Mutating a nanobody against a putative RNA-binding protein

The target was a putative RNA-binding protein from Gammaproteobacteria.

Target sequence: MNTAFKQALKAKAHHLKPVILIGAKGLTPPVIEETSHALNAHELIKVKINGAEKEDREIMIHDLCDALQAELIQVIGNTAVIYRKKED

Starting nanobody, numbered sequentially along the chain: QVQLVESGGGMVQPGGSLRLSCAASGFTVSSYLMSWVRRAPGKGPEWVSYIFRSGLTKLYADSVKGRFTISRDNAKNTLYLQMNSLKPEDTALYYCARVDYIGGKREYWGQGTQVTVSS

Predicted complex (target, then binder):
Amino acid sequence: MNTAFKQALKAKAHHLKPVILIGAKGLTPPVIEETSHALNAHELIKVKINGAEKEDREIMIHDLCDALQAELIQVIGNTAVIYRKKED
Amino acid sequence: QVQLVESGGGMVQPGGSLRLSCAASGFTVSSYLMSWVRRAPGKGPEWVSYIFRSGLTKLYADSVKGRFTISRDNAKNTLYLQMNSLKPEDTALYYCARVDYIGGKREYWGQGTQVTVSS
Repeated sequence: MNTAFKQALKAKAHHLKPVILIGAKGLTPPVIEETSHALNAHELIKVKINGAEKEDREIMIHDLCDALQAELIQVIGNTAVIYRKKED
Repeated sequence: QVQLVESGGGMVQPGGSLRLSCAASGFTVSSYLMSWVRRAPGKGPEWVSYIFRSGLTKLYADSVKGRFTISRDNAKNTLYLQMNSLKPEDTALYYCARVDYIGGKREYWGQGTQVTVSS
């Protein structure tokens, strides 16, 4: 992903509300399925992670992106912005 | 070439235990999302468990949660499934799979190992 495109995604994400909330149970099959559906619908989404320490949040974000082949765009506090282009 | 070879299946009584092994070659297991999938007689494939690349996130189907444990040995490039408290409904052909991503179309499967739970 080139720098200009990533910058544009960050700007677009600024106004987004989180559509995926990850609670104390962490990455569960329903959460992963819900996140995949949200990526198919919107391509660019915010994921908020509650109830985990910073190191655990970082692992969880990377595991989620790897599991869904999504790209991590930015992390602000406990919120991650992730992107996956729709497949035609 | 990517190859997955499952072993450790067999016949066991209800309440018994088995440990399945999956020897991988042509790739490093810790670099991929790995899964156990089973196919019961007359049914389509059913995912059983996933282990994420980090090795810290593990998922289980509700039907096996608390009874089955997925693990891997990175030095041996091998994936495991410890199955405890086995039930007749666990009878199936069990496959080890390398998964590109959850919900994706491309998976690599072995030939499977048969688990039969019967009196």

All structures and changes in binding described here were computed predictions, not laboratory measurements.

The first design carried S54T, in the nanobody's CDR2, and its predicted binding was reduced. S54 had formed a hydrogen bond with D63, on a helix of the target. Threonine keeps the hydroxyl but adds a methyl group beside it, which may have been hard to accommodate. The mutant could not be placed reliably on the target, and the starting sequence remained the working design.

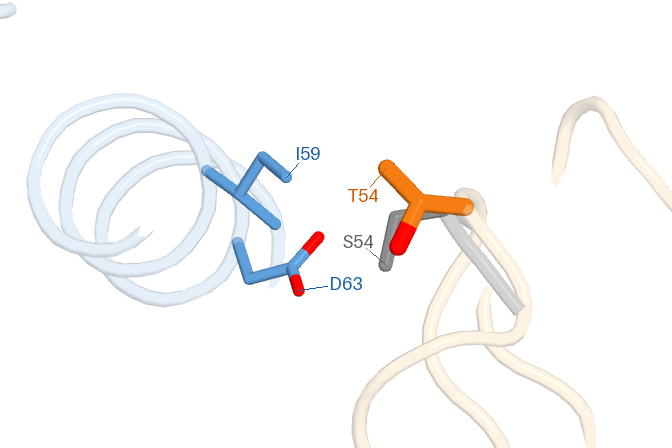
S54T overlaid on the earlier pose near target I59 and D63, with the old side chain gray, the new one orange and target residues blue. Dashes in these pictures mark polar contacts in a single prediction; some don't hold up in repeat predictions, and the text doesn't count them.

T57L, also in CDR2, reduced predicted binding and was dropped. T57 had done two jobs, resting against target L27 and hydrogen bonding to target D63. Leucine is larger and has no hydroxyl, so it may have suited this partly polar spot less well, although there was no dependable model of its contacts.

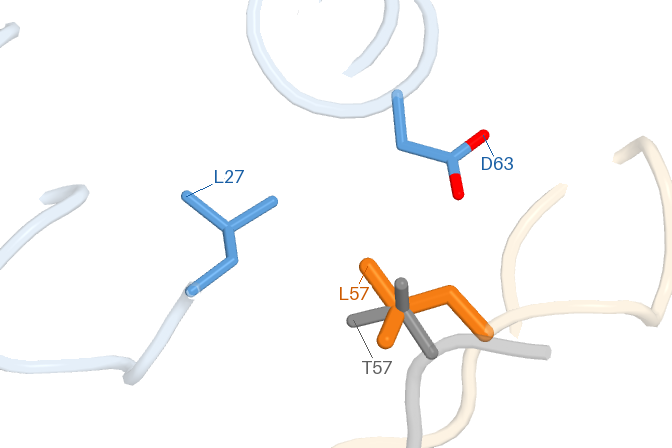
T57L, shown with target L27 and D63.

With S31D, in CDR1, predicted binding was essentially unchanged. Neither serine nor aspartate made a consistent contact with the target, so the added negative charge apparently had little to attract or repel. The working design kept S31.

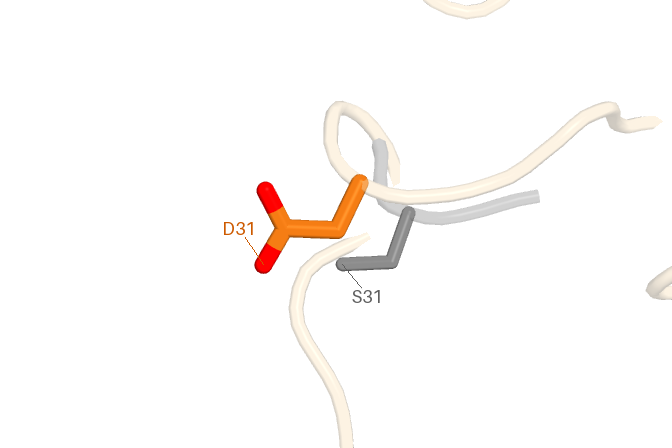
S31D, with no target residue near enough to be drawn.

Next came S54Y in CDR2, for which predicted binding was reduced. Tyrosine carries its hydroxyl at the far end of a bulky ring, so it probably could not reproduce serine's close hydrogen bond to target D63. Its own contacts were uncertain, and the mutation was not kept.

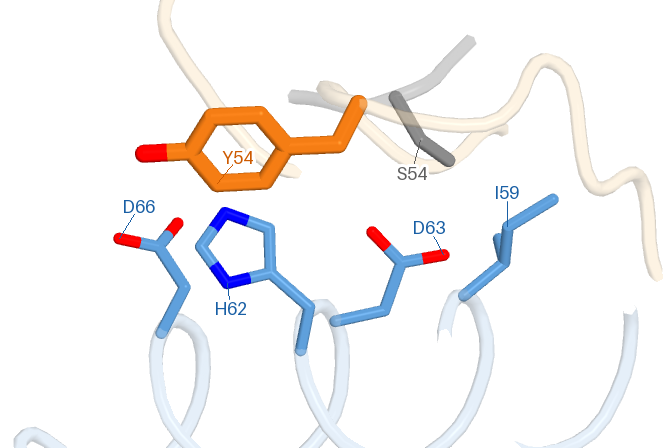
S54Y among target I59, H62, D63 and D66.

I102V, in CDR3, improved predicted binding. I102 had lain against target I32 and A67, with a hydrogen bond between its backbone and that of A67. Valine, one carbon smaller, lay against target Q69 instead, and the nanobody shifted. Binder Y101 gained contact with target I32 and E33, and binder R53 bonded to the backbone of target D66. In exchange, the hydrogen bonds from binder S54 to target D63 and from the binder's D100 backbone to target Q69 were lost, as was the contact of binder L56 with target I59. The benefit may therefore have come from the new seating as a whole. This became the working design.

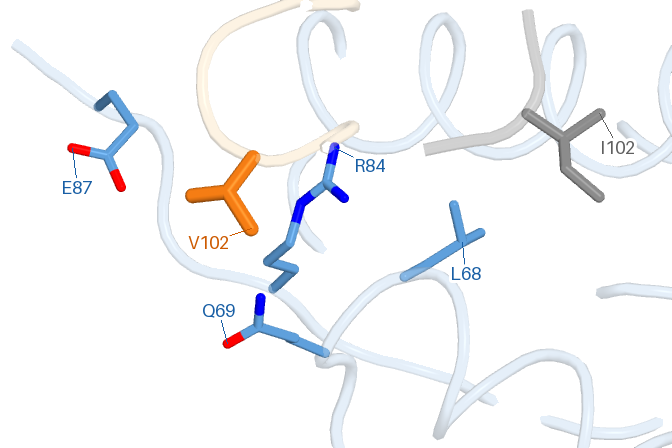
I102V near target L68, Q69, R84 and E87, with the old binder overlaid on the new pose.

S54G, back in CDR2, greatly reduced predicted binding and was discarded. By this stage S54 only grazed target D66, so its contacts did not explain so large a loss, and the mutant had no reliable placement. Glycine makes a backbone more flexible, and one possibility is that serine had helped the loop hold its shape.

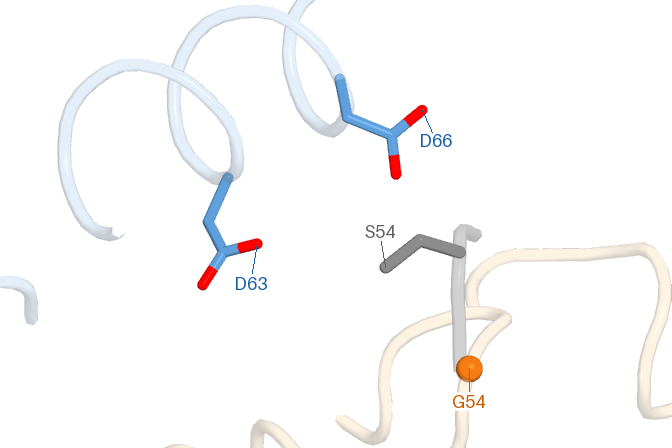
S54G beside target D63 and D66.

When K105D was made in CDR3, predicted binding was sharply reduced. K105 had formed a salt bridge with E33, on a target helix. The mutant complex could not be modelled with confidence, but a short acidic side chain would be expected to lose that attraction and perhaps repel the glutamate. Lysine stayed.

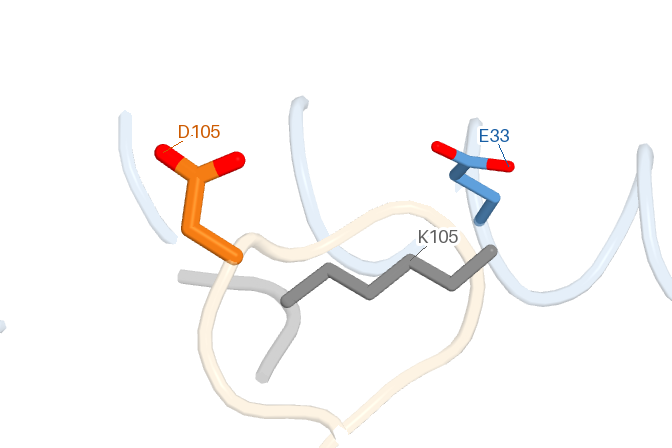
K105D overlaid on the earlier pose, with target E33.

The CDR2 mutation R53S improved predicted binding. R53 had leaned on target D66 and Q69 and made backbone-mediated hydrogen bonds with D66. The much smaller serine also hydrogen bonded to D66. Meanwhile binder S54 engaged target D63 through both backbone and side chain, and binder L33, in CDR1, met target A67. Although arginine might seem a natural partner for an acidic patch, removing its long side chain may have let the loop settle against the helix. R53S joined I102V in the working design.

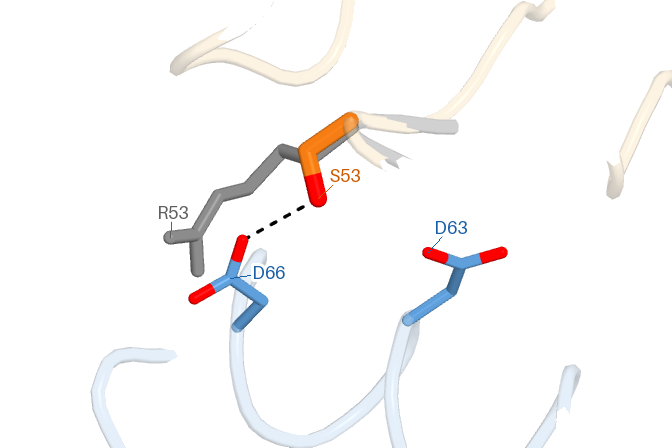
R53S near target D63 and D66, with the old binder overlaid on the new pose.

L59S, further along CDR2, greatly improved predicted binding. In the working design, L59 had rested on G26 and L27 in a target loop. Serine instead hydrogen bonded to the backbone of L27, and binder Y50 gained contact with target T28. A loop can expose polar backbone groups that a leucine side chain cannot satisfy, which probably made a small hydroxyl-bearing residue the better partner. The mutation was carried forward.

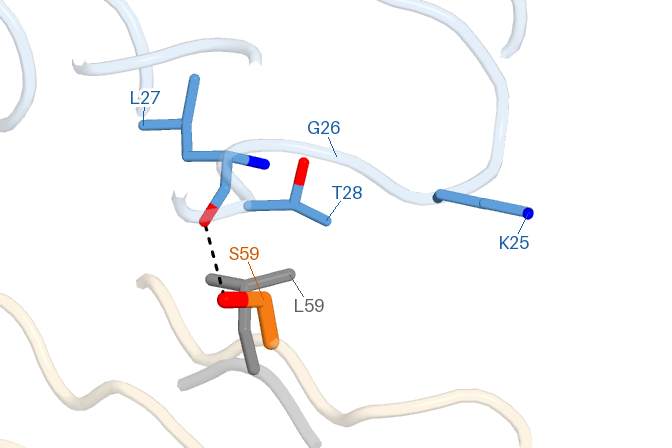
L59S alongside target K25, G26, L27 and T28.

Y101F, in CDR3, left predicted binding about the same. Phenylalanine covered target I32, S36 and L68 just as tyrosine had, suggesting that the ring supplied the useful contact and the hydroxyl added little. The working design retained Y101.

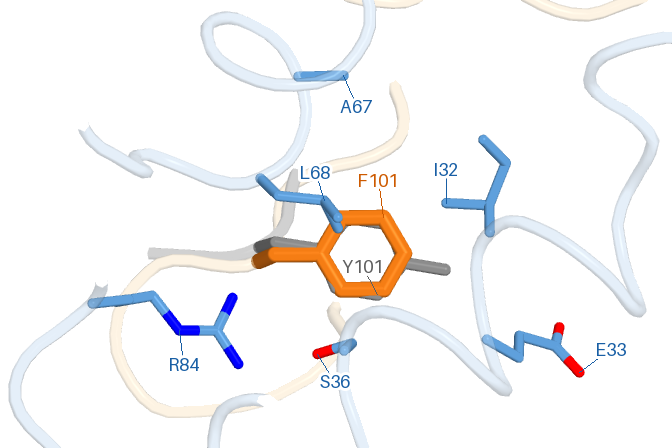
Y101F with target I32, E33, S36, A67, L68 and R84.

For S53A in CDR2, predicted binding was again effectively unchanged. S53 by now hydrogen bonded to both target D63 and D66, whereas alanine only brushed them. Those bonds apparently contributed little overall, perhaps because exposed polar groups can bond to water about as well. This suggested that the earlier gain here owed more to losing arginine than to acquiring a hydroxyl. Serine was kept.

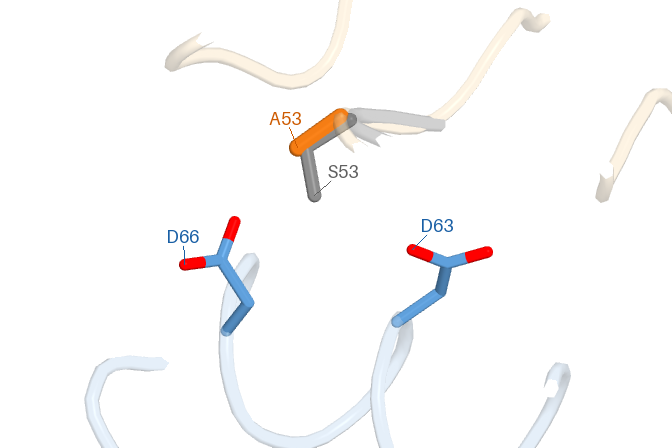
S53A next to target D63 and D66.

At the neighbouring position, S54V reduced predicted binding. Valine preserved the backbone hydrogen bond to target D63 and touched target D66, but lacked serine's side-chain bond to D63. The backbones of binder G55, L56 and T57 gained bonds to D63, while binder S53 lost its own. Binder Y50 and L56 also lost contact with target T28 and I59, respectively. The new bonds evidently did not make up for the disturbance, and S54 stayed.

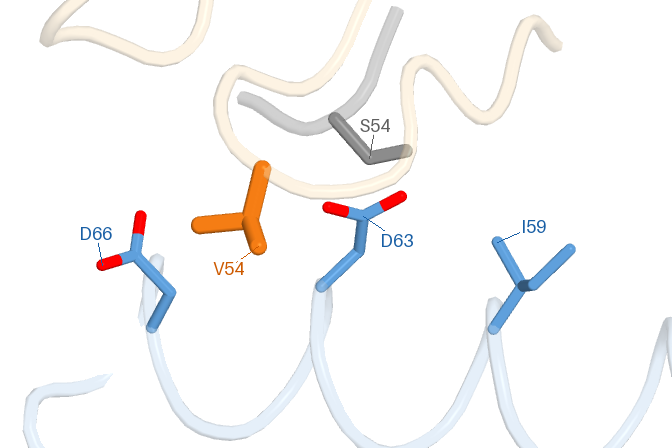
S54V, shown with target I59, D63 and D66.

F52H, in CDR2, strongly reduced predicted binding and was set aside. F52 had nestled among target L27, I32, D63 and A67, a largely nonpolar patch. Histidine is also aromatic, but it is smaller and more polar, and probably matched that surface poorly. No trustworthy arrangement of the mutant complex emerged to confirm this.

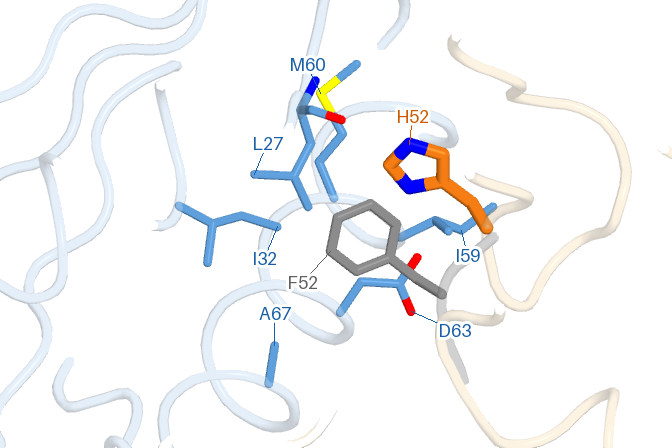
F52H amid target L27, I32, I59, M60, D63 and A67.

With F52L at the same site, predicted binding was greatly reduced as well. Leucine stayed in touch with target D63 but exchanged L27, I32 and A67 for I59 and M60. The hydrogen bond to the target's L27 backbone passed from binder S59 to binder Y50. Being hydrophobic was apparently not enough, as the branched side chain did not cover the same surface as the flat ring. F52 was retained.

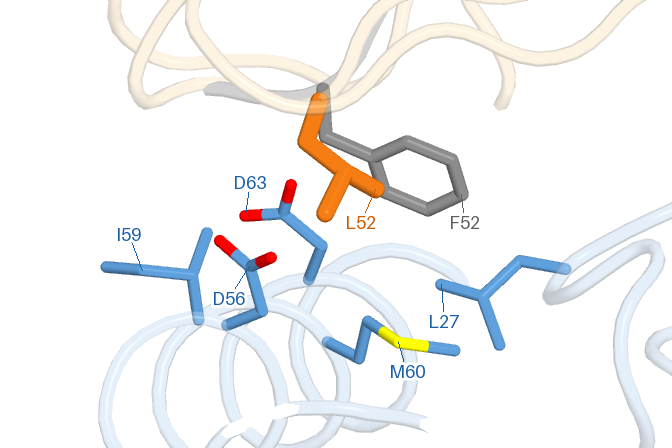
F52L near target L27, D56, I59, M60 and D63, with the old binder overlaid on the new pose.

T57Q, in CDR2, reduced predicted binding by a wide margin. Glutamine still hydrogen bonded to target D63, but it lay against target I59 and M60, whereas threonine had fitted against L27 and D63. Binder S53 gained packing with target D66, while binder Y50 and framework residue W47 both lost target T28. Together with T57L, this suggested that the position needed threonine's compact shape, and that a bond to D63 alone was insufficient. The mutation was dropped.

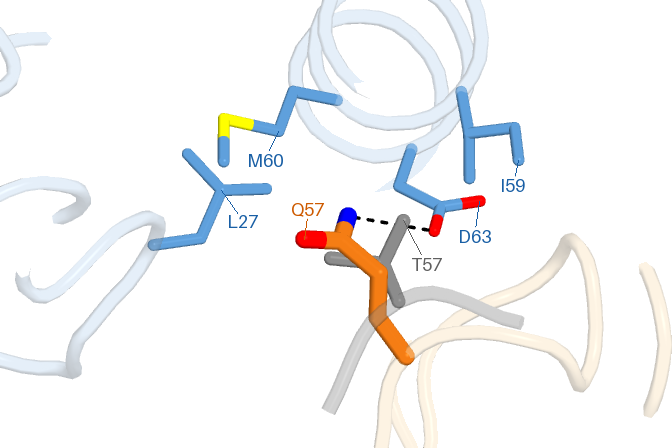
T57Q beside target L27, I59, M60 and D63.

The design with F52M in CDR2 showed greatly reduced predicted binding and was not adopted. Methionine reached target I32 and D63 but missed L27 and A67. Packing also disappeared between binder L33 and target A67, binder W47 and target T28, and binder T57 and target D63. The rigid phenyl ring may have braced the surrounding interface in a way that a flexible chain could not.

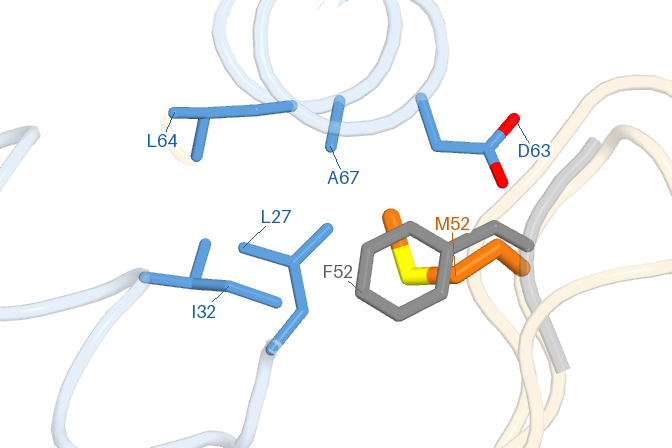
F52M among target L27, I32, D63, L64 and A67.

After S53L in CDR2, predicted binding was roughly unchanged. Leucine replaced serine's hydrogen bonds to target D63 and D66 with packing against D66 and A67. Since serine, alanine and leucine fared alike, small size was apparently not required, and arginine's drawback may have been its particular length or charge. The working design kept S53.

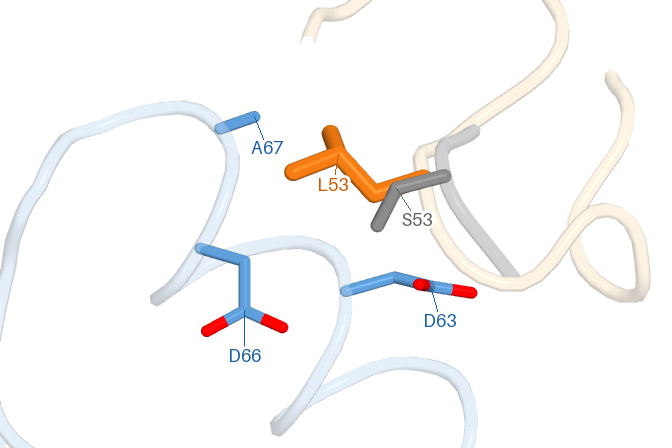
S53L with target D63, D66 and A67.

The best design overall combined R53S, L59S and I102V. Its predicted binding was greatly improved over the starting nanobody, and its interface was modelled with confidence.

Final sequence: QVQLVESGGGMVQPGGSLRLSCAASGFTVSSYLMSWVRRAPGKGPEWVSYIFSSGLTKSYADSVKGRFTISRDNAKNTLYLQMNSLKPEDTALYYCARVDYVGGKREYWGQGTQVTVSS

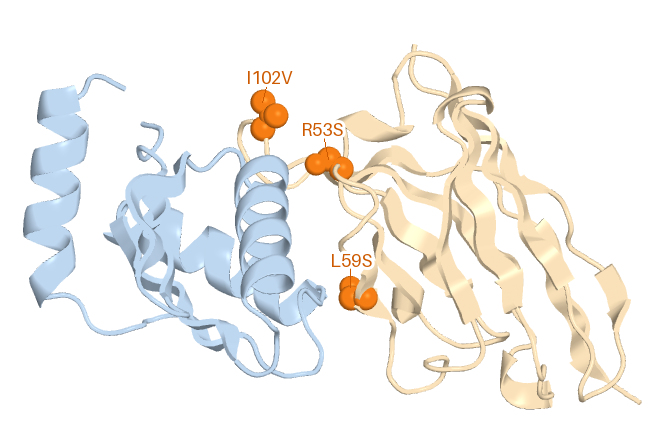
The whole final complex, with the target pale blue, the binder pale orange and the side chains that differ from the start as orange spheres.

Against this target, the predictions favored a CDR2 fitted closely around target D63 and the nonpolar patch of L27, I32 and A67. On the binder, that meant phenylalanine at 52 to cover the patch, serine at 54 and threonine at 57 to offer compact hydroxyl groups to D63, and serine at 59 to bond to the L27 backbone. In CDR3 they favored an aromatic ring at 101 against target I32, S36 and L68, valine over isoleucine at 102 beside target Q69, and lysine at 105 opposite target E33. The binder's framework also took part in the final model, with W47 against target T28 and P29 and D62 in a salt bridge with target K25, though neither position was varied.

The predictions disfavored histidine or aliphatic side chains at binder position 52, glycine or larger residues at 54, longer side chains at 57, leucine at 59 and a negative charge at 105. They left more freedom at 31, which made no lasting contact, and at 53, where serine, alanine and leucine served about equally and arginine was the residue to avoid.